Fitting an antibody Fv to autophagy-related protein 8d

The binding site on autophagy-related protein 8d mixes nonpolar side chains with many lysines and arginines and a few acidic residues. A binder has to cover the oily surface without crowding it or cutting charges off from both water and a partner. Every structure and binding outcome here is computed, not measured.

Target sequence: MAISSFKHEHPLEKRQAEAARIREKYPDRIPVIVERAEKSDVPDIDRKKYLVPADLTVGQFVYVVRKRIKLSPEKAIFIFVKNILPPTAAIMSAIYEEHKDEDGFLYMSYSGENTFGIFF

Starting Fv: VH: QVQLQQSGPRLVRPSQTLSLTCAISGDSITSSYAYWSWIRQSPSRGLEWLGRTSVGDSSSNDYAVSVKSRITVNPDTSRNQFTLQLNSVTPEDTALYYCARGDTSFPGWEPETIDYWGQGTLVTVSS VL: QSALTQPASVSGSPGQSITISCTGTSSGIGSGKFVNWYQQHPDKAPKVLLYEVDKRASGVSSRFSGSKSGNTASLTISGLQAEDQADYHCSSLDLLLGTVFGGGTKLTVL

Modelled complex:
């Protein structure tokens, strides 16, 4: 059973207020929460909160996550939004507008496996 | 009138752990929207941010990628101070070390503006 | 190798205006307002001059101003005075590295 640690730890009202204030101060940035997918063997990430340039590609952001967790060059990483693997050429602002949460954050999860949440 | 007073050894042998302490006066380590940081300076690399800790409403640590496998920054709320521990040092870790207080409107999201610096501690890593 | 590039030195005469540049990347300086400037006199710790590109820290003279265009931030000192002779450091956010500093610029007042 998967539990989002950020959503579990913070009430919706507080998350909405924080996202709104961040977007007001930094309108050209995307507030992203990055968490490791449950049951993945890749290292955990120490920094979950990112203010990402709006025109950054998904592929460029995957590179940042890969380096933050110090993943070996031969190991794969997959980054999902709502269980969908976005194209690496997609622009983060486009992903945000389509997939942002009701709280105003964009949630992304990463895994060493290309399958997500199909077995219970 | 925030003041940061550093203490710790000035000579450390290679492979040992570098440990420094920063005592805070005029503010509380639990102050909201404050980060407590370590920064070092050397002629070859200039100023280099190493990492930070926050306490207050939501506690977090963030470390520079270059040192994150070796560094720990620990708050001590009972003594109103914080420490740097840097493991497995080499001569390349020789530098002037500063503790610092940073201010931010959005803890965890934006970098701090460093508004108070300690006096600096020159640490030499040598046999 | 610093993620932010500053000139190694700049000089000027009392009363002149000078500008110190700080160049980074679109994901750092070019995006957002994460640019700070610090002044450091010899044998002293740095102190903040400007934050969020153009905002002056408390007690900082209006002779100090900041701006940003593209991937380059600028610190301008007008009415140059002898006490402005110091090292100047820019800092910004790097999405991968976190907080980064420029290599510093030594300002000499002639």
């Amino acid at each position: 059973m998967a539990i989002s640690s950020f959503k579990h730890e913070h009430p919706l009202e507080k998350r909405q207020a924080e996202a709104a204030r961040i977007r007001e101060k930094y309108p050209d940035r995307i507030p992203v929460i990055v968490e490791r997918a449950e049951k993945s063997d890749v290292p955990d990430i120490d920094r979950k909160k990112y203010l990402v340039p709006a025109d950054l590609t998904v592929g460029q952001f995957v590179y940042v996550v890969r380096k933050r967790i110090k993943l070996s060059p031969e190991k794969a990483i997959f980054i999902f939004v709502k269980n969908i693997l976005p194209p690496t050429a997609a622009i983060m602002s486009a992903i945000y507008e389509e997939h942002k949460d009701e709280d105003g954050f964009l949630y992304m999860s990463y895994s060493g496996e290309n399958t997500f949440g199909i077995f219970f | 009138q925030v003041q940061l007073q550093q203490s710790g050894p000035r000579l450390v042998r290679p492979s040992q752990t570098l440990s420094l302490t920063c005592a805070i006066s005029g503010d509380s380590i639990t102050s909201s929207y404050a980060y407590w940081s370590w920064i070092r300076q050397s002629p070859s690399r200039g100023l280099e941010w190493l990492g930070r800790t926050s306490v207050g409403d939501s506690s977090s640590n963030d470390y520079a990628v270059s040192v994150k496998s070796r560094i720990t920054v620990n708050p001590d709320t009972s003594r109103n101070q914080f420490t740097l521990q840097l493991n497995s040092v080499t001569p390349e870790d020789t530098a002037l070390y500063y503790c610092a207080r940073g201010d931010t409107s959005f803890p965890g999201w934006e970098p701090e503006t460093i508004d108070y610096w300690g006096q600096g501690t020159l640490v030499t890593v040598s046999s | 190798q610093s993620a932010l590039t500053q000139p190694a030195s700049v000089s000027g005469s009392p009363g002149q205006s000078i500008t110190i540049s700080c160049t980074g990347t679109s994901s750092g300086i070019g995006s957002g307002k994460f640019v700070n400037w610090y002044q450091q006199h010899p044998d002293k710790a740095p102190k903040v001059l400007l934050y969020e590109v153009d905002k002056r820290a408390s007690g900082v003279s209006s002779r100090f101003s900041g701006s940003k265009s593209g991937n380059t931030a600028s610190l301008t000192i007008s009415g140059l005075q002898a006490e402005d002779q110091a090292d100047y450091h820019c800092s910004s956010l790097d999405l991968l590295l976190g907080t980064v500093f420029g290599g510093g610029t030594k300002l000499t007042v002639l």

H: and L: mark the binder's heavy and light chains, and unprefixed residues belong to the target. Numbering is sequential along each chain. Each candidate is made from, and compared with, the working design, meaning the best so far.

H:G108, in CDR-H3, only grazes K49. With the swap H:G108D, would the predicted complex be more or less stable?

Result: Less stable. The binder shifts to a different pose, where the aspartate lies against K67 and forms a salt bridge with R68. That pairing apparently does not make up for disturbing a loop that may need glycine's flexibility.

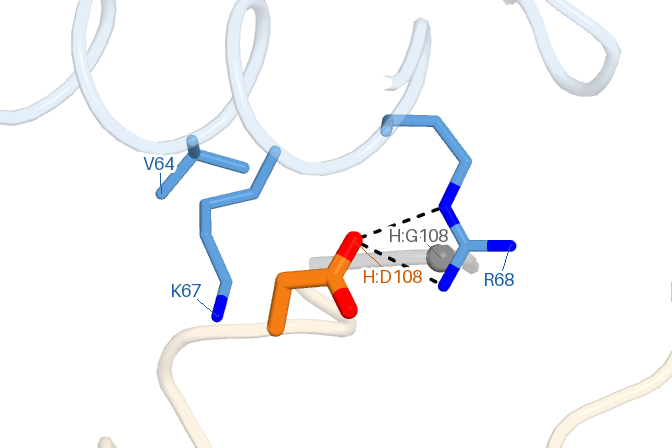
H:G108D near V64, K67 and R68, with the old binder overlaid on the new pose (old side chain gray, new one orange, target residues blue). The close-ups each come from a single predicted structure, whose polar contacts are dashed; some don't hold up in repeat predictions, and the text doesn't count them.

L:S31, in CDR-L1, hydrogen-bonds to R29 through both backbone and side chain. Does L:S31D tighten or loosen the modelled complex?

Result: It loosens it greatly, and no reliable pose emerges. An acid beside arginine looks attractive, but aspartate may not reproduce the geometry of serine's bonds.

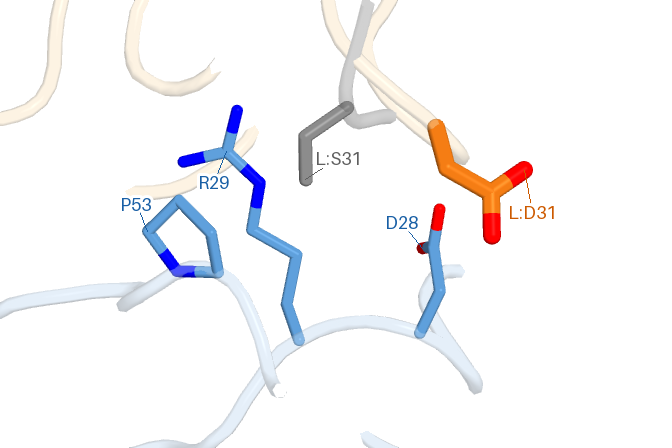
L:S31D overlaid on the earlier pose, with D28, R29 and P53.

L:L95, in CDR-L3, rests against V64 on a target helix. Is it true that L:L95Y is predicted to bind more poorly?

Result: Yes, far more poorly. The binder's placement becomes uncertain, perhaps because a long, rigid ring cannot fit where leucine does.

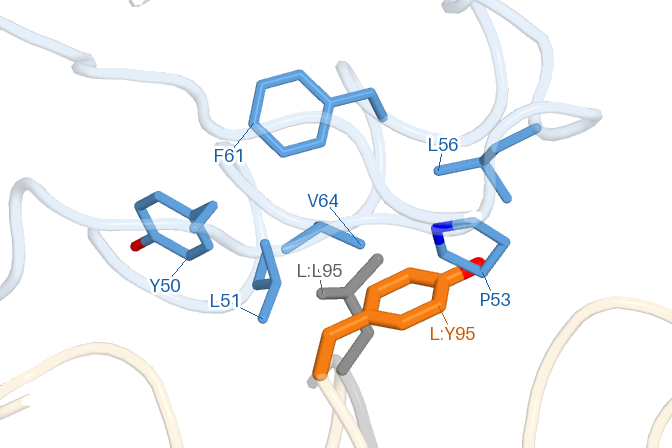
L:L95Y with Y50, L51, F61 and V64.

H:W109, in CDR-H3, hydrogen-bonds to E18 and nestles among I22, P31, V32, I33, K49, Y50, L51 and F105. Does H:W109Y weaken or strengthen the predicted association?

Result: It weakens it sharply, leaving no dependable pose. Tyrosine is aromatic too, but probably cannot fill this largely nonpolar pocket and reach E18 as the indole does.

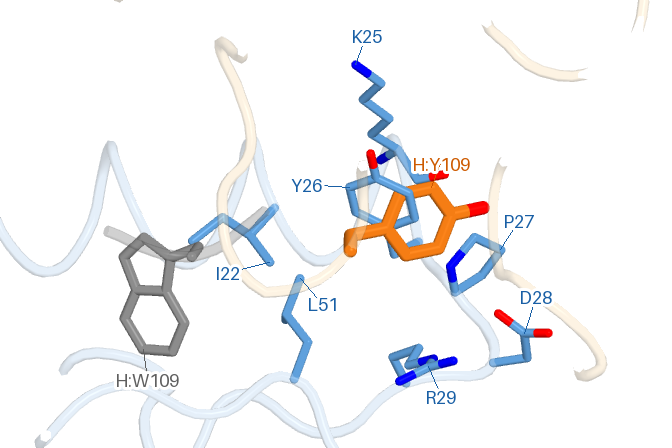
H:W109Y overlaid on the earlier pose, with I22, Y26 and L51.

H:S105, also in CDR-H3, brushes R21 and K25. After H:S105Y, does predicted binding go down?

Result: Yes, a long way, and the new contacts cannot be assigned with confidence. Serine's light contacts do not explain the loss, though a large ring might distort the loop.

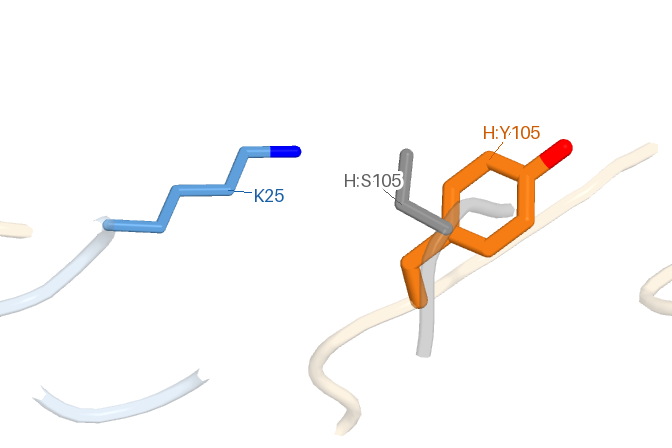
H:S105Y overlaid on the earlier pose, with K25.

L:L95F puts a purely nonpolar ring in place of the leucine touching V64. If we introduce it, does computed binding fall?

Result: Yes, it drops steeply, with no trustworthy pose. Since tyrosine behaves likewise, the ring's size or shape is a likelier cause than the hydroxyl.

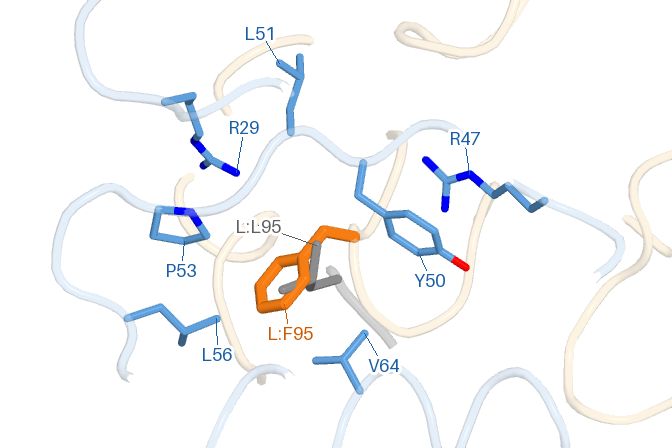
L:L95F with Y50, L51, L56 and V64.

H:W109E replaces the tryptophan lying among E18, I22 and L51 with an acid. Would the modelled complex be more or less stable?

Result: Much less stable, and its arrangement is uncertain. Glutamate would presumably leave much of the pocket empty while bringing a like charge toward E18.

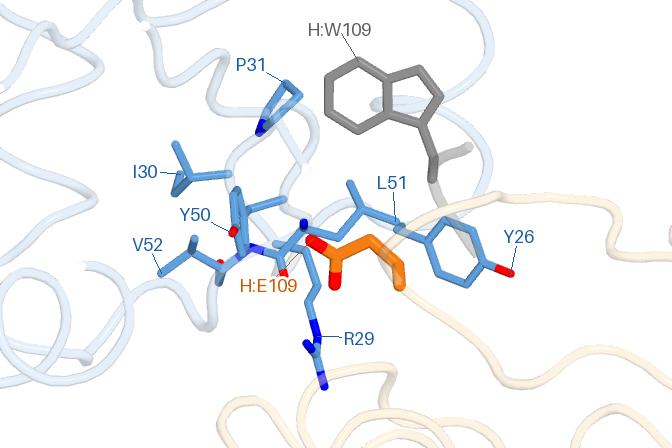
H:W109E overlaid on the earlier pose, with P31, Y50 and L51.

L:L96, in CDR-L3, leans on V64 and K67. In the model, does L:L96E tighten or loosen the complex?

Result: It loosens it. The pose changes, and the glutamate merely skims Y63, forming no salt bridge with K67. Nonpolar contact with this helix seems more useful here than an opposite charge.

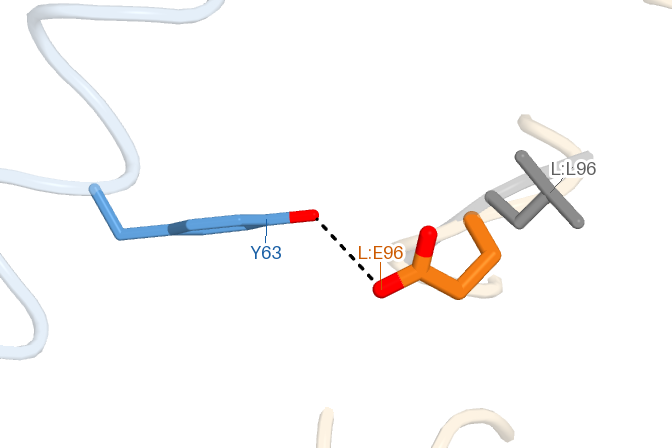
L:L96E near Y63, with the old binder overlaid on the new pose.

H:W109Q exchanges the indole bonded to E18 for a neutral amide. Is this candidate expected to bind more poorly than the working design?

Result: Yes, by a wide margin, and no convincing pose is found. Glutamine can donate a hydrogen bond, but that seems insufficient without tryptophan's broad surface.

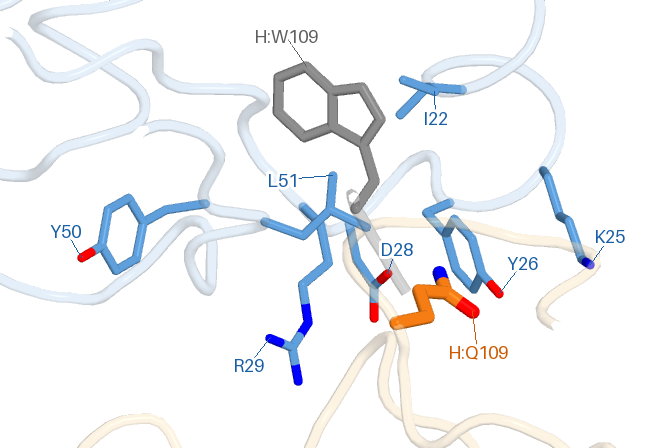
H:W109Q overlaid on the earlier pose, with I22, Y50 and L51.

H:E110, in CDR-H3, forms a salt bridge with K25 and a hydrogen bond with Y26. Does H:E110G weaken or strengthen the computed association?

Result: It strengthens it, and the swap enters the working design. Glycine has no lasting target contact, but H:P111 now meets L51, L:L95 reaches F61, and the backbone of L:L96 hydrogen-bonds to R68. The positive charges of H:K68 and R68 also separate. A more flexible loop may let the binder settle better, outweighing the lost bonds.

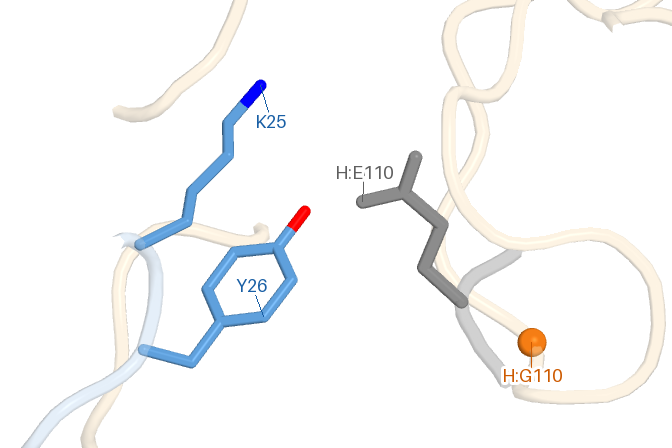
H:E110G with K25 and Y26.

L:F34, in CDR-L1, lies against Y26, R29 and L51. After L:F34L, does predicted binding decline?

Result: Yes, severely, and the binder can no longer be placed reliably. Leucine stays nonpolar but lacks the flat face that probably suits the neighbouring tyrosine and arginine.

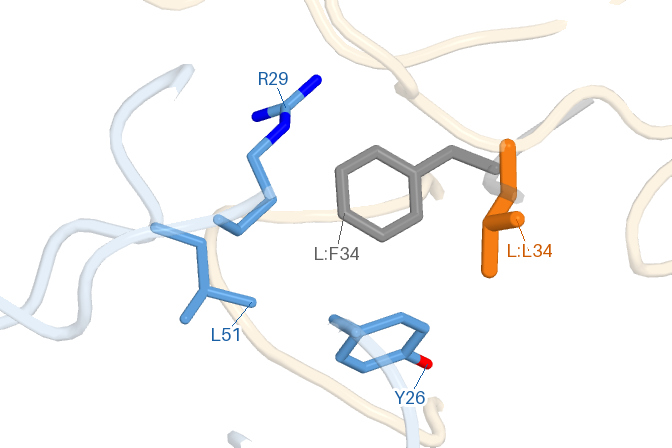
L:F34L overlaid on the earlier pose, with Y26, R29 and L51.

L:L95 now touches Y50, V52, F61 and V64, and its backbone hydrogen-bonds to R47. If we introduce L:L95F in this setting, does modelled binding go down?

Result: Yes, it drops heavily, again without a credible pose. The altered heavy-chain loop apparently makes no room for a ring here.

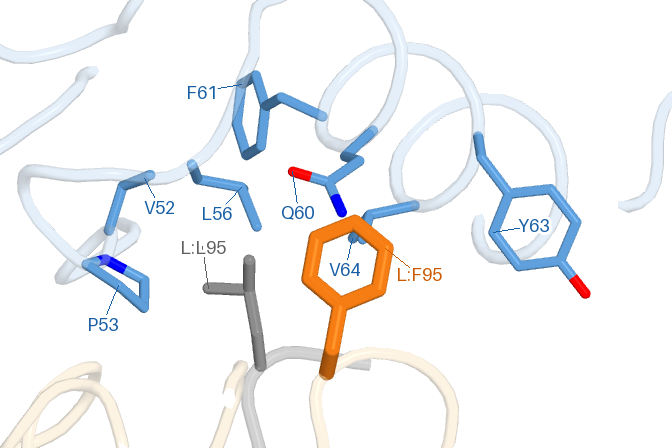
L:L95F overlaid on the earlier pose, with V52, F61 and V64.

H:W109 retains its pocket contacts and its bond to E18. With the flexible, nonpolar side chain of H:W109M, would the predicted complex be more or less stable?

Result: Far less stable, with the pose left in doubt. Together, the swaps here suggest that the pocket favors tryptophan's combination of size, flatness and a hydrogen-bond donor.

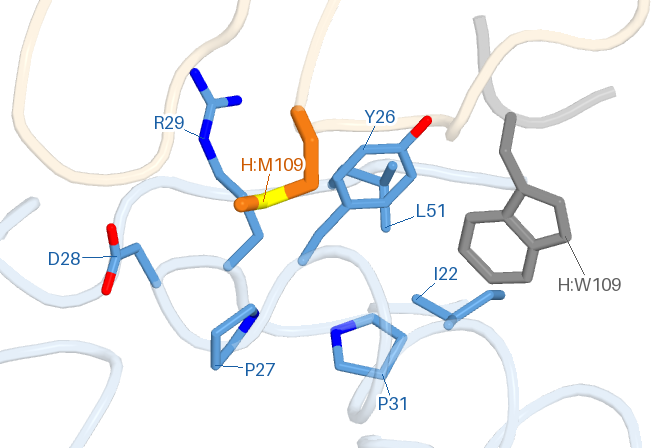
H:W109M overlaid on the earlier pose, with I22, P31 and L51.

H:P107, in CDR-H3, makes only glancing contact with K49. Does H:P107W tighten or loosen the computed complex?

Result: It loosens it greatly, and no clear binding mode remains. That faint contact cannot account for this. Proline may shape the loop, or tryptophan may simply be too large.

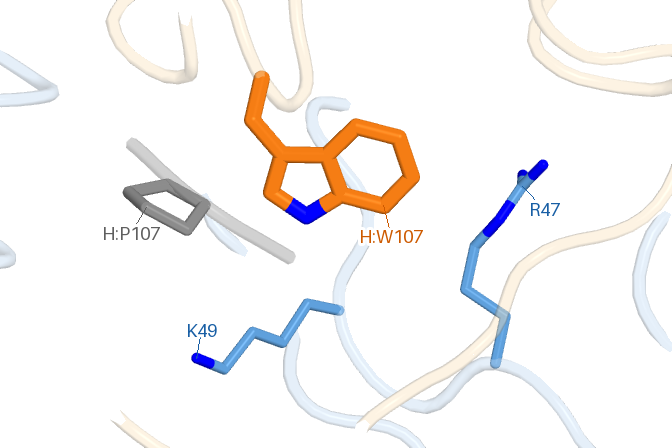
H:P107W overlaid on the earlier pose, with R47 and K49.

H:F106, in CDR-H3, covers R21, I22, K25 and Y26. Is it true that H:F106I is predicted to bind more poorly?

Result: No, it is predicted to bind more strongly and becomes the working design. Isoleucine keeps R21, I22 and Y26 but gives up K25, and the backbone bond from L:L96 to R68 disappears. These contacts do not explain the gain, although a compact, branched side chain may fit the helix more comfortably.

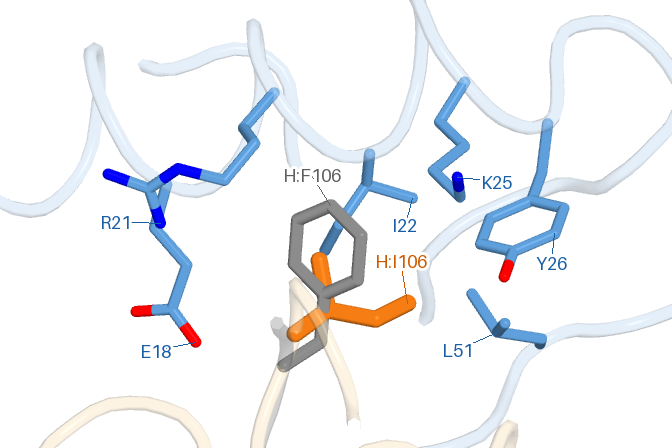
H:F106I with R21, I22, K25 and Y26.

L:G98, in CDR-L3, scarcely reaches R47. Does L:G98W weaken or strengthen the modelled association?

Result: It weakens it. Tryptophan rests on R68, the backbone of H:G108 bonds to R47, and L:L95 gains L56. However, L:L95 loses Y50, V52 and its bond to R47, while H:R52 approaches the like-charged R47. The added bulk seems to displace a well-seated neighbour.

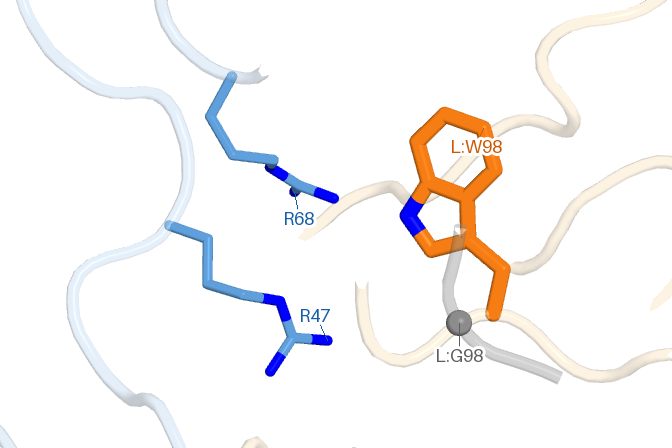
L:G98W with R47 and R68.

L:L93, in CDR-L3, has no persistent contact with the target. After L:L93D, does predicted binding go down?

Result: No, it goes up, and the swap is kept. Aspartate forms a salt bridge with R29, and H:K68 settles against D46. Meanwhile, H:Y63 and H:V65 lose contact with R68, H:K68 leaves K70, and like charges draw together (H:R52 with R47, H:D62 with D46). The new bridge probably outweighs these costs.

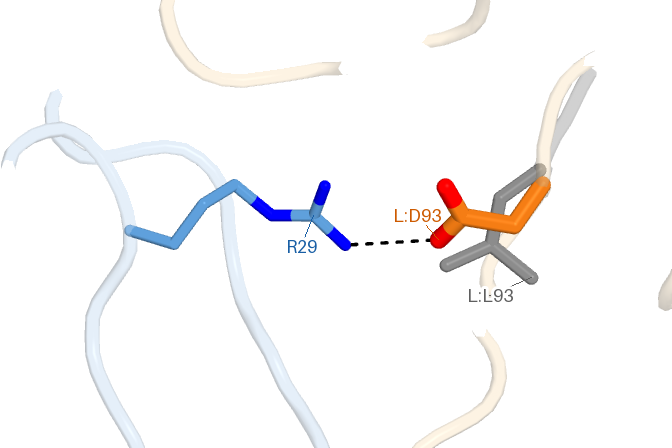
L:L93D with R29.

The best design overall carries H:F106I/H:E110G/L:L93D. It is predicted to bind far better than the starting Fv, with a confidently modelled interface.

Its sequence: VH: QVQLQQSGPRLVRPSQTLSLTCAISGDSITSSYAYWSWIRQSPSRGLEWLGRTSVGDSSSNDYAVSVKSRITVNPDTSRNQFTLQLNSVTPEDTALYYCARGDTSIPGWGPETIDYWGQGTLVTVSS VL: QSALTQPASVSGSPGQSITISCTGTSSGIGSGKFVNWYQQHPDKAPKVLLYEVDKRASGVSSRFSGSKSGNTASLTISGLQAEDQADYHCSSDDLLLGTVFGGGTKLTVL

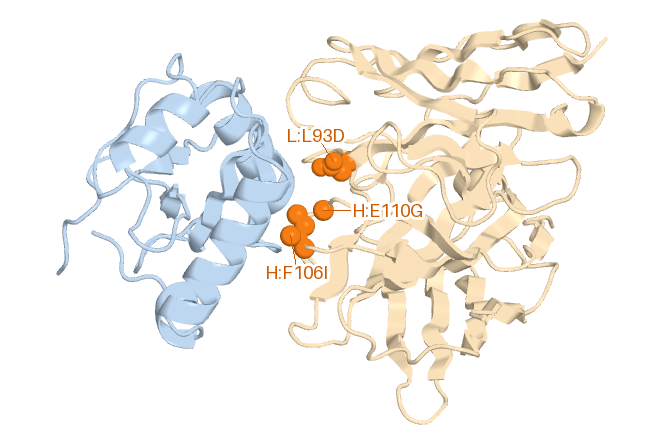
The whole final complex, with the target pale blue, the binder pale orange and the side chains that differ from the start as orange spheres.

For this target, the predictions favor an interface anchored by H:W109, filling the pocket around I22, P31 and L51 and bonding to E18. Nearby, they prefer isoleucine at H:106, glycine at H:110 and an aromatic ring at L:34 against Y26. Leucines at L:95 and L:96 suit the patch around V64. Acids pair with the surrounding basic residues: L:D93 with R29 and, though untested by swaps, L:E52 with K25 and H:D62 with R47 and R68.

The predictions argue against replacing H:W109, putting aromatic rings at L:95, or adding bulk at H:105, H:107 or L:98. They also disfavor the acids tried at H:108, L:31 and L:96, so a nearby positive charge is not reason enough to add a negative one.